Tuning a nanobody against a Streptomyces NTF2 family protein

The starting design is a 113-residue nanobody with no well-defined place on its target: the modelling cannot settle on how the two fit together. The target is a nuclear transport factor 2 family protein from Streptomyces, or possibly one domain of it. Every structure and binding effect described here is computed rather than measured.

Target sequence: MATADRFRAAVDNRDLAALDDLFTDDIRFYSPVKFAPFEGKPLVLGLFGVLLRTFEDFRYIGEYTGAAQTSGDGASAPSAVLLFRARAGGRDIHGIDLLHFDDDGRIKEFTVMVRPQSAVQALGEAVRSGLVADGLLPASADR

Starting nanobody: QVQLQESGGGLVQPGGSLRLSCAASGTTIRYNNMGWYRQAPGKERELVASILLYDFTIYAESVEGRFTISRDNVKNTLYLQMNSLKPEDTAMYYCRDLLYQSWGQGTQVTVSS

The predicted pose of the binder on its target:
């Protein structure tokens, strides 16, 4: 089963153990609201614990595959773009997940892009609240 | 349906220790992010400690070095070992499944001489 199919199944089942198997130890996650990535598997899995409970009516609607340069070191890597639809914070979301794979087919970079601007803002607020609640972000962090 | 039941609270003198337990059903804590929270009278509920996959742990500054979060995957039970207890640790303590956002009913900890 291709990694993107396994990833979709893990998301559908809220299966953090499956995501753990799919991610590299040094995975980078690029959110739609901050330029700097979340780095390392434990923090990224903590973030997915928030994401999986924040999105409502989440479904993938398409996939493109290819190769693209990574955001980290710029090396060309096999990649996939997964198109998704969801709701968060009372807003409809159009989004994409850009995945870069390592040589073993595990996800080493995960980049989320979302439209429109009001949905990005609502998603950012909901995710920030979840990160604070779980201890992954301090309550006093500035916006 | 996730059900969480806390136990182990009580009255203890300053400097003492307690171990809180949270028995879980309807979820497998081995693969979930879990947490302990507390609420003191007149204050908002606050995070005490979280435990993520690979037993990656996060502690509030006020308890770091004194409290230890852990879990027993065979018993499906979450723990909070509280050492060097202070009067300001007095609160109702709650267990939480962070993925499904379920709460237990809480167990009272009172630190008083």
């Amino acid at each position: 089963m291709a990694t993107a199919d396994r990833f979709r199944a893990a998301v559908d089942n809220r299966d953090l153990a499956a995501l753990d198997d799919l991610f590299t130890d040094d995975i980078r996650f690029y959110s739609p609201v901050k330029f700097a990535p979340f780095e390392g598997k434990p923090l990224v899995l903590g973030l997915f614990g928030v994401l999986l409970r924040t999105f409502e009516d989440f479904r993938y609607i398409g996939e493109y595959t290819g190769a693209a340069q990574t955001s980290g070191d710029g090396a060309s890597a096999p990649s996939a773009v997964l198109l998704f639809r969801a709701r968060a914070g009372g807003r409809d979301i159009h989004g994409i997940d850009l995945l870069h794979f390592d040589d073993d087919g595990r996800i080493k970079e995960f980049t989320v892009m979302v439209r429109p601007q009001s949905a990005v803002q609502a998603l950012g607020e909901a995710v920030r609240s979840g990160l604070v609640a779980d201890g992954l972000l301090p309550a006093s962090a500035d916006r | 349906q996730v059900q969480l039941q806390e136990s182990g609270g009580g009255l203890v003198q300053p400097g003492g220790s307690l171990r809180l337990s949270c028995a879980a059903s309807g979820t497998t804590i081995r693969y979930n992010n879990m947490g302990w929270y507390r609420q003191a009278p007149g204050k908002e509920r606050e995070l005490v400690a979280s435990i993520l996959l690979y037993d990656f742990t996060i502690y509030a500054e006020s308890v770091e070095g004194r409290f230890t979060i852990s879990r027993d995957n065979v018993k499906n039970t979450l723990y909070l070992q509280m050492n060097s207890l202070k009067p300001e640790d007095t609160a109702m303590y709650y267990c939480r499944d962070l993925l499904y956002q379920s709460w237990g009913q809480g167990t009272q900890v009172t630190v008083s001489s």

Residues are numbered sequentially along each chain, not by an antibody scheme. All mutations are in the nanobody, and each variant is built on the best design so far and compared with it.

1. Which way does affinity for the target move with Leu53Val in CDR2 and Leu98Lys in CDR3? Prediction: downward. One mutation shortens a hydrophobic side chain and the other introduces a positive charge. Neither design has a reliable pose, so contacts cannot explain the drop, and the two mutations cannot be judged separately.

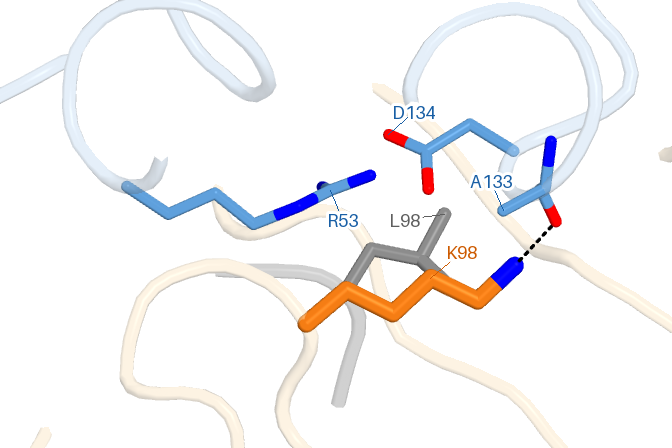
Leu98Lys near target Arg53, Ala133 and Asp134, with the old side chain in gray, the new one in orange and target residues in blue. The close-ups each come from a single predicted structure, whose polar contacts are dashed; the text counts only contacts that most of the models share.

2. Is the Leu98Val variant a stronger binder than the best design so far? Prediction: no, weaker. Valine keeps this CDR3 position hydrophobic, but it is shorter and branches closer to the backbone. The placement stays uncertain, leaving no contacts to account for the result.

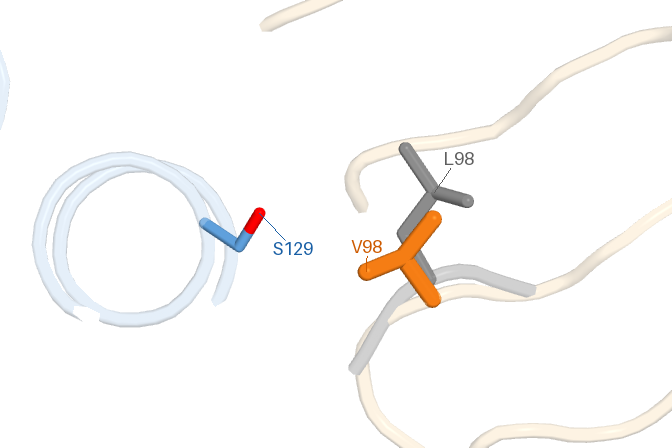
Leu98Val near target Ser129, with the old binder laid onto the new pose.

3. Suppose Leu52Arg and Leu53Phe are both present in CDR2. Does the nanobody become a poorer binder? Prediction: yes, a poorer one. Two adjacent leucines give way to a long cation and an aromatic ring. Again there is no trustworthy pose, and either mutation could be responsible. The starting design remains the best so far.

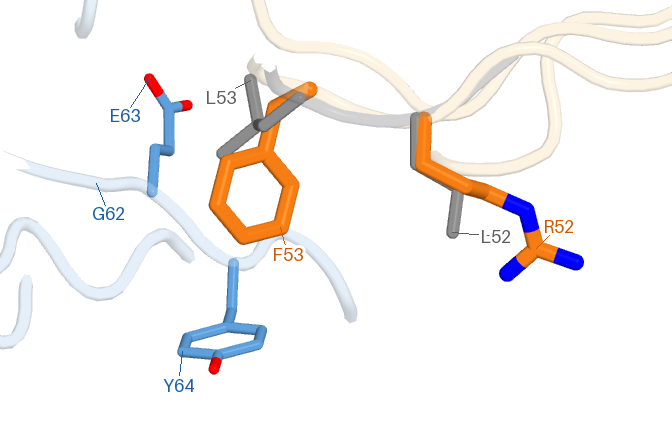
Leu52Arg and Leu53Phe near target Gly62, Glu63 and Tyr64, with the old binder laid onto the new pose.

4. Would the Tyr31Lys variant outcompete the best design so far for the target? Prediction: yes, plausibly it would. With lysine at this CDR1 position the nanobody takes up a defined pose, in which Lys31 just grazes Leu16 and Ala17 on a target helix. So light a contact hardly explains the gain; perhaps a flexible, polar side chain is easier to accommodate here than a bulky ring. Tyr31Lys is carried forward.

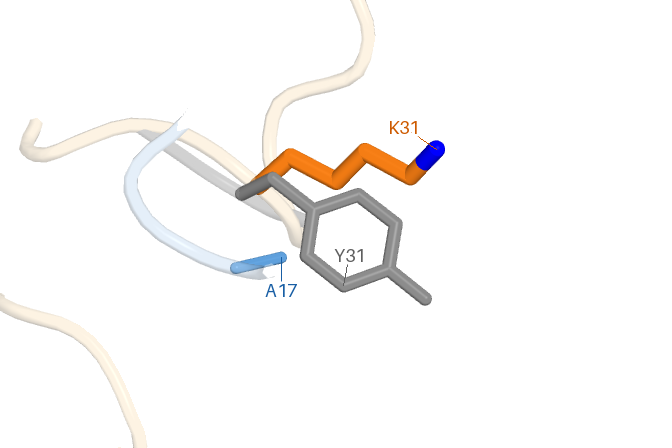
Tyr31Lys beside target Ala17.

5. Is the variant with Tyr54Gly and Leu98Lys predicted to be the better binder? Prediction: no, comparable. In CDR2, Tyr54 packs against target Asp20 and hydrogen bonds to it, while glycine makes no lasting contact. In CDR3, Lys98 keeps leucine's backbone hydrogen bond to target Arg53 and its packing against target Asp134, then adds a salt bridge to Asp134 and a hydrogen bond to that residue's backbone. The backbone of nanobody Leu99 also gains a hydrogen bond to target Arg14. The gains may offset the loss of the tyrosine, and neither mutation is kept.

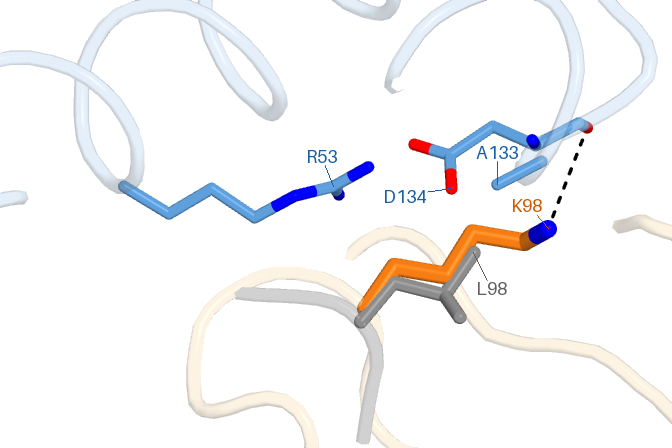
Leu98Lys with target Arg53, Ala133 and Asp134.

6. Which way does affinity move with Leu98Arg? Prediction: sharply downward. Leu98 lies against target Asp134, with its backbone hydrogen bonded to target Arg53, but with arginine the nanobody no longer has a dependable pose. Positive charge alone is an unlikely cause, since lysine is accommodated here alongside Tyr54Gly. Arginine's larger, flat tip may fit poorly, though there are no new contacts to confirm that.

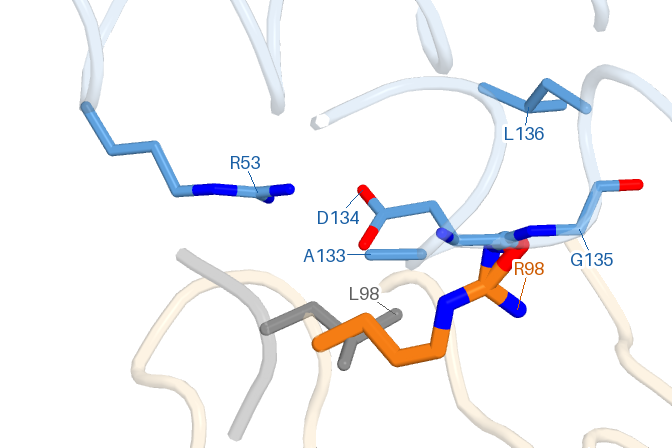
Leu98Arg with target Arg53, Ala133, Asp134, Gly135 and Leu136.

7. Is the Lys31Val variant a stronger binder than the best design so far? Prediction: no, weaker. Lys31 only brushes target Leu16 and Ala17, yet with valine the placement of the whole nanobody becomes uncertain. Valine and tyrosine both fare worse than lysine, which suggests that this position dislikes largely hydrophobic side chains despite its nonpolar neighbours.

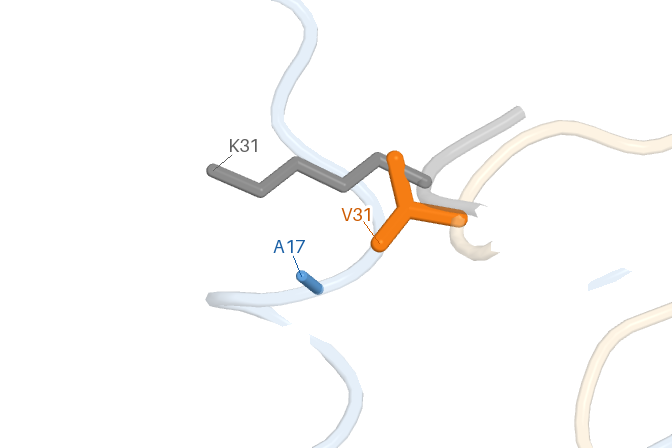
Lys31Val beside target Ala17.

8. Suppose Leu99Ala is present. Does the nanobody become a poorer binder? Prediction: yes, a much poorer one. Leu99 in CDR3 nestles against target Arg14 and Leu52, and trimming it to a methyl group leaves no well-defined pose. The leucine probably acts as a hydrophobic anchor, filling space that alanine cannot reach. It stays in place.

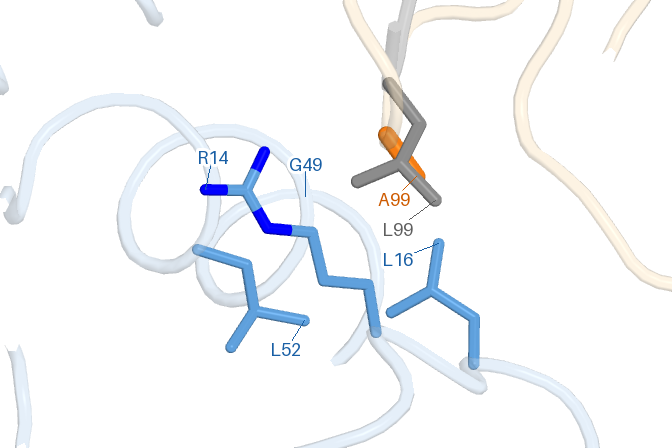
Leu99Ala with target Arg14, Leu16, Gly49 and Leu52.

9. Would the Leu52Phe variant outcompete the best design so far? Prediction: yes, plausibly by a wide margin. The nanobody's Leu52, in CDR2, only skims target Pro42, Gly46 and Leu136, whereas phenylalanine packs against Gly46, Asp134 and Leu136. Glycine has no side chain, so it leaves an open patch on the target helix. A broad, flat ring probably covers that patch while also reaching the hydrophobic Leu136 in a nearby target loop. Leu52Phe joins Tyr31Lys in the best design so far.

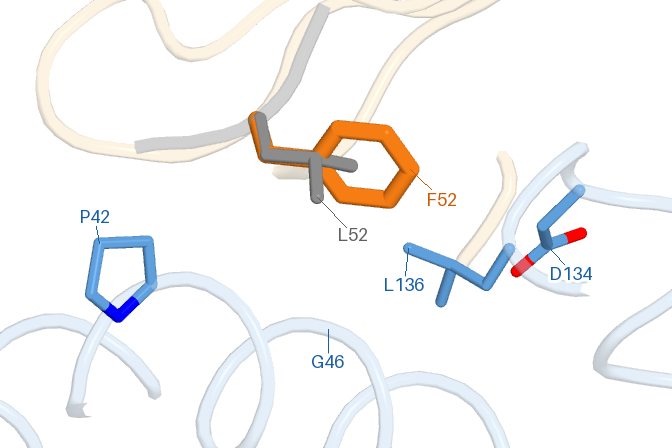
Leu52Phe with target Pro42, Gly46, Asp134 and Leu136.

10. Is the variant with Leu98His and Gln101Glu, both in CDR3, predicted to be the better binder? Prediction: yes, better. His98 preserves leucine's backbone hydrogen bond to target Arg53 and its packing against target Asp134. Glu101 rests against Arg53 as glutamine does, but its negative charge adds a salt bridge. Elsewhere, nanobody Lys31 settles onto target Ala17, and nanobody Arg96 forms a salt bridge with Asp134 while coming close to the like-charged Arg53. Better charge pairing is a plausible reason for the gain, although neither mutation is tested alone. Both are carried forward.

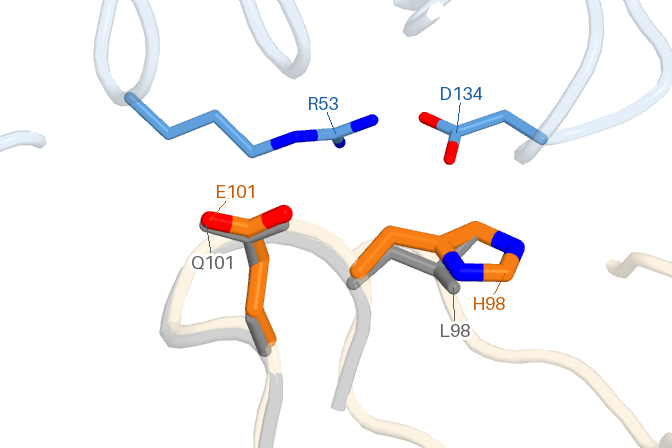
Leu98His and Gln101Glu with target Arg53 and Asp134.

11. Which way does affinity move with Lys31Ser? Prediction: nowhere; it stays about the same. Lys31 packs against target Ala17, while the shorter serine makes only glancing contact with target Leu16 and Ala17. Neither lysine's length nor its charge seems essential, and polarity may be what the two tolerated residues usefully share. The design keeps Lys31.

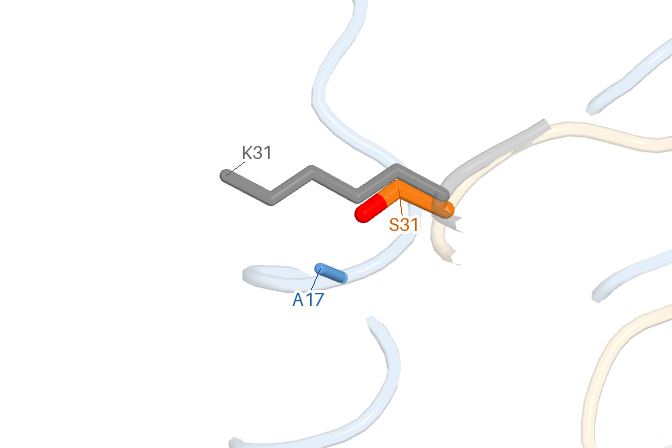
Lys31Ser beside target Ala17.

12. Is the Glu101Pro variant a stronger binder than the best design so far? Prediction: no, far weaker. Proline still lies against target Arg53 but cannot form glutamate's salt bridge. Nanobody Leu99 gains a hydrogen bond from its backbone to target Arg14, and nanobody Tyr100 now packs against Arg14 too, but these do not make up the difference. The lost charge pair probably matters, and proline's rigid backbone may also strain CDR3.

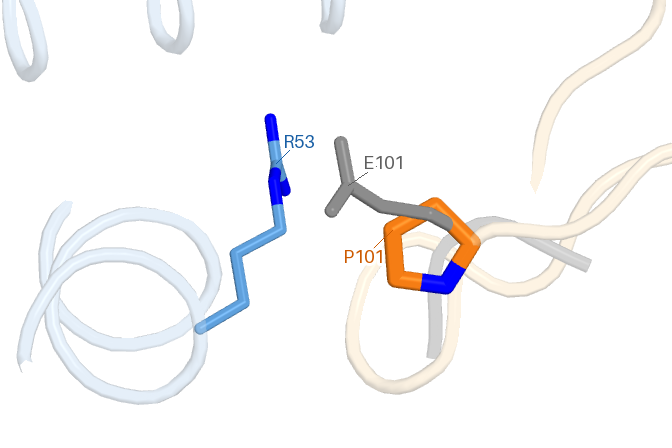
Glu101Pro beside target Arg53.

13. Suppose Phe56Tyr is present. Does the nanobody become a poorer binder? Prediction: no, about as good as before. Phe56 in CDR2 has only marginal contact with target Leu136, and tyrosine finds no consistent partner on the target. The position seems too peripheral for an extra hydroxyl group to matter, and Phe56 stays.

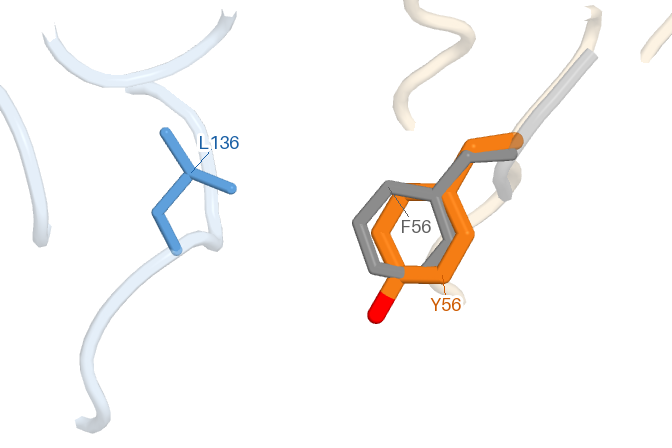
Phe56Tyr near target Leu136.

14. Would the Tyr100Arg variant outcompete the best design so far? Prediction: yes, plausibly it would. Tyr100 in CDR3 hardly reaches target Arg14, whereas arginine hydrogen bonds to the backbone of that loop residue. Bringing two arginines together might look unfavourable, but a backbone carbonyl is a good partner for a long, flexible hydrogen bond donor whatever side chain sits beside it. That bond is the likely source of the gain, and Tyr100Arg is kept.

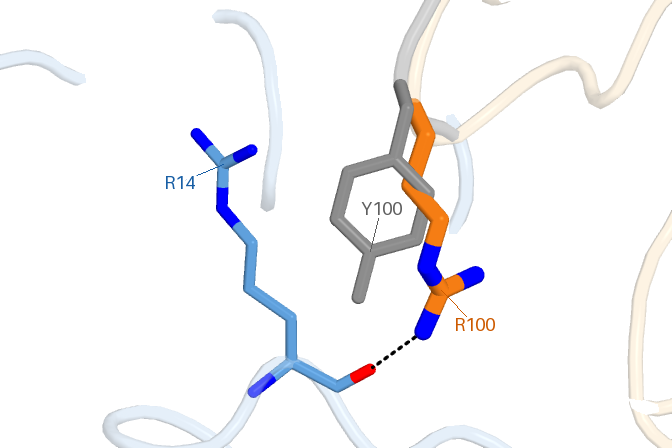
Tyr100Arg beside target Arg14.

15. Is the Asn33Asp variant predicted to be the better binder? Prediction: no, worse. Asn33 in CDR1 lightly touches target Leu16, Leu45, Gly46 and Gly49, and aspartate keeps all but the Leu45 contact. Nanobody Leu53 gains packing against target Asp20, but the salt bridge between nanobody Glu101 and target Arg53 disappears. Leucines and glycines offer no countercharge to a carboxylate, so the cost may come from partly burying it, as well as from the lost salt bridge. Asn33 stays.

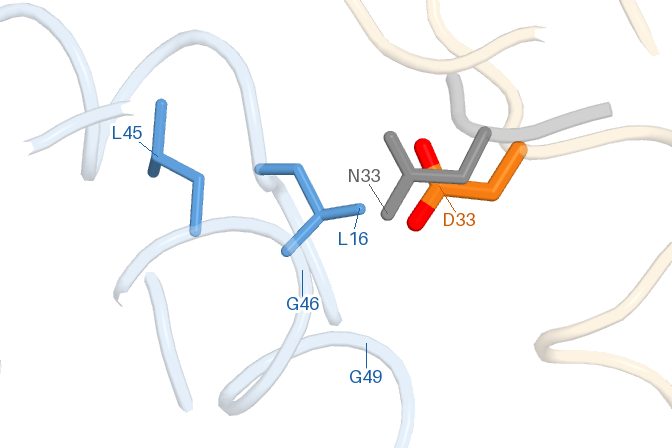
Asn33Asp with target Leu16, Leu45, Gly46 and Gly49.

The best design overall is variant 14, which carries Tyr31Lys, Leu52Phe, Leu98His, Tyr100Arg and Gln101Glu. It has a confidently modelled interface and is predicted to bind far better than the starting design.

Final nanobody: QVQLQESGGGLVQPGGSLRLSCAASGTTIRKNNMGWYRQAPGKERELVASIFLYDFTIYAESVEGRFTISRDNVKNTLYLQMNSLKPEDTAMYYCRDHLRESWGQGTQVTVSS

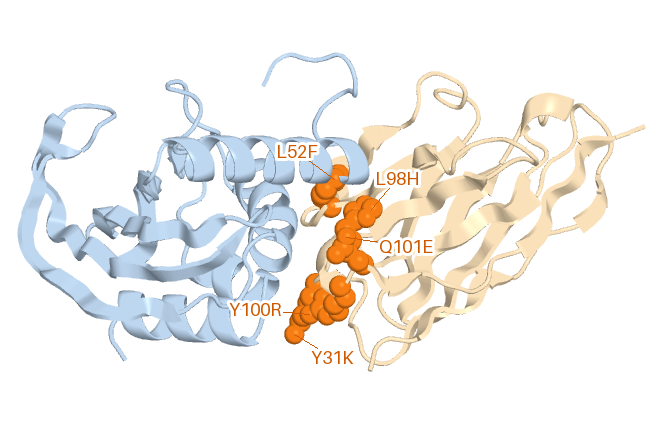
The final complex, with the target in pale blue, the nanobody in pale orange and the side chains that differ from the start as orange spheres.

For this target, the predictions favor large hydrophobic side chains at two nanobody positions. Phe52 packs against target Asp134 and Leu136, and Leu99 against target Arg14, Gly49 and Leu52. Around them, nanobody Leu53 meets target Leu45, and nanobody Ile58 meets target Gly135 and Leu136.

They also favor matching the target's polar groups. An acid at nanobody position 101 pairs with target Arg53, and nanobody Arg96 pairs with target Asp134, while His98 contacts both target residues. Arginine at position 100 reaches the backbone of target Arg14. Nanobody Tyr54 hydrogen bonds to target Asp20 and packs against target Lys41, and framework Tyr37 and CDR2 Ser50 hydrogen bond to the backbones of target Ala133 and Asp134, respectively. Several of these supporting residues are never varied alone, so their individual worth is unknown.

At the edges of the interface, the predictions favor a polar lysine or serine at nanobody position 31 and accept either phenylalanine or tyrosine at 56. They argue against tyrosine or valine at 31, aspartate at 33, valine or arginine at 98, shrinking Leu99 to alanine, and proline at 101.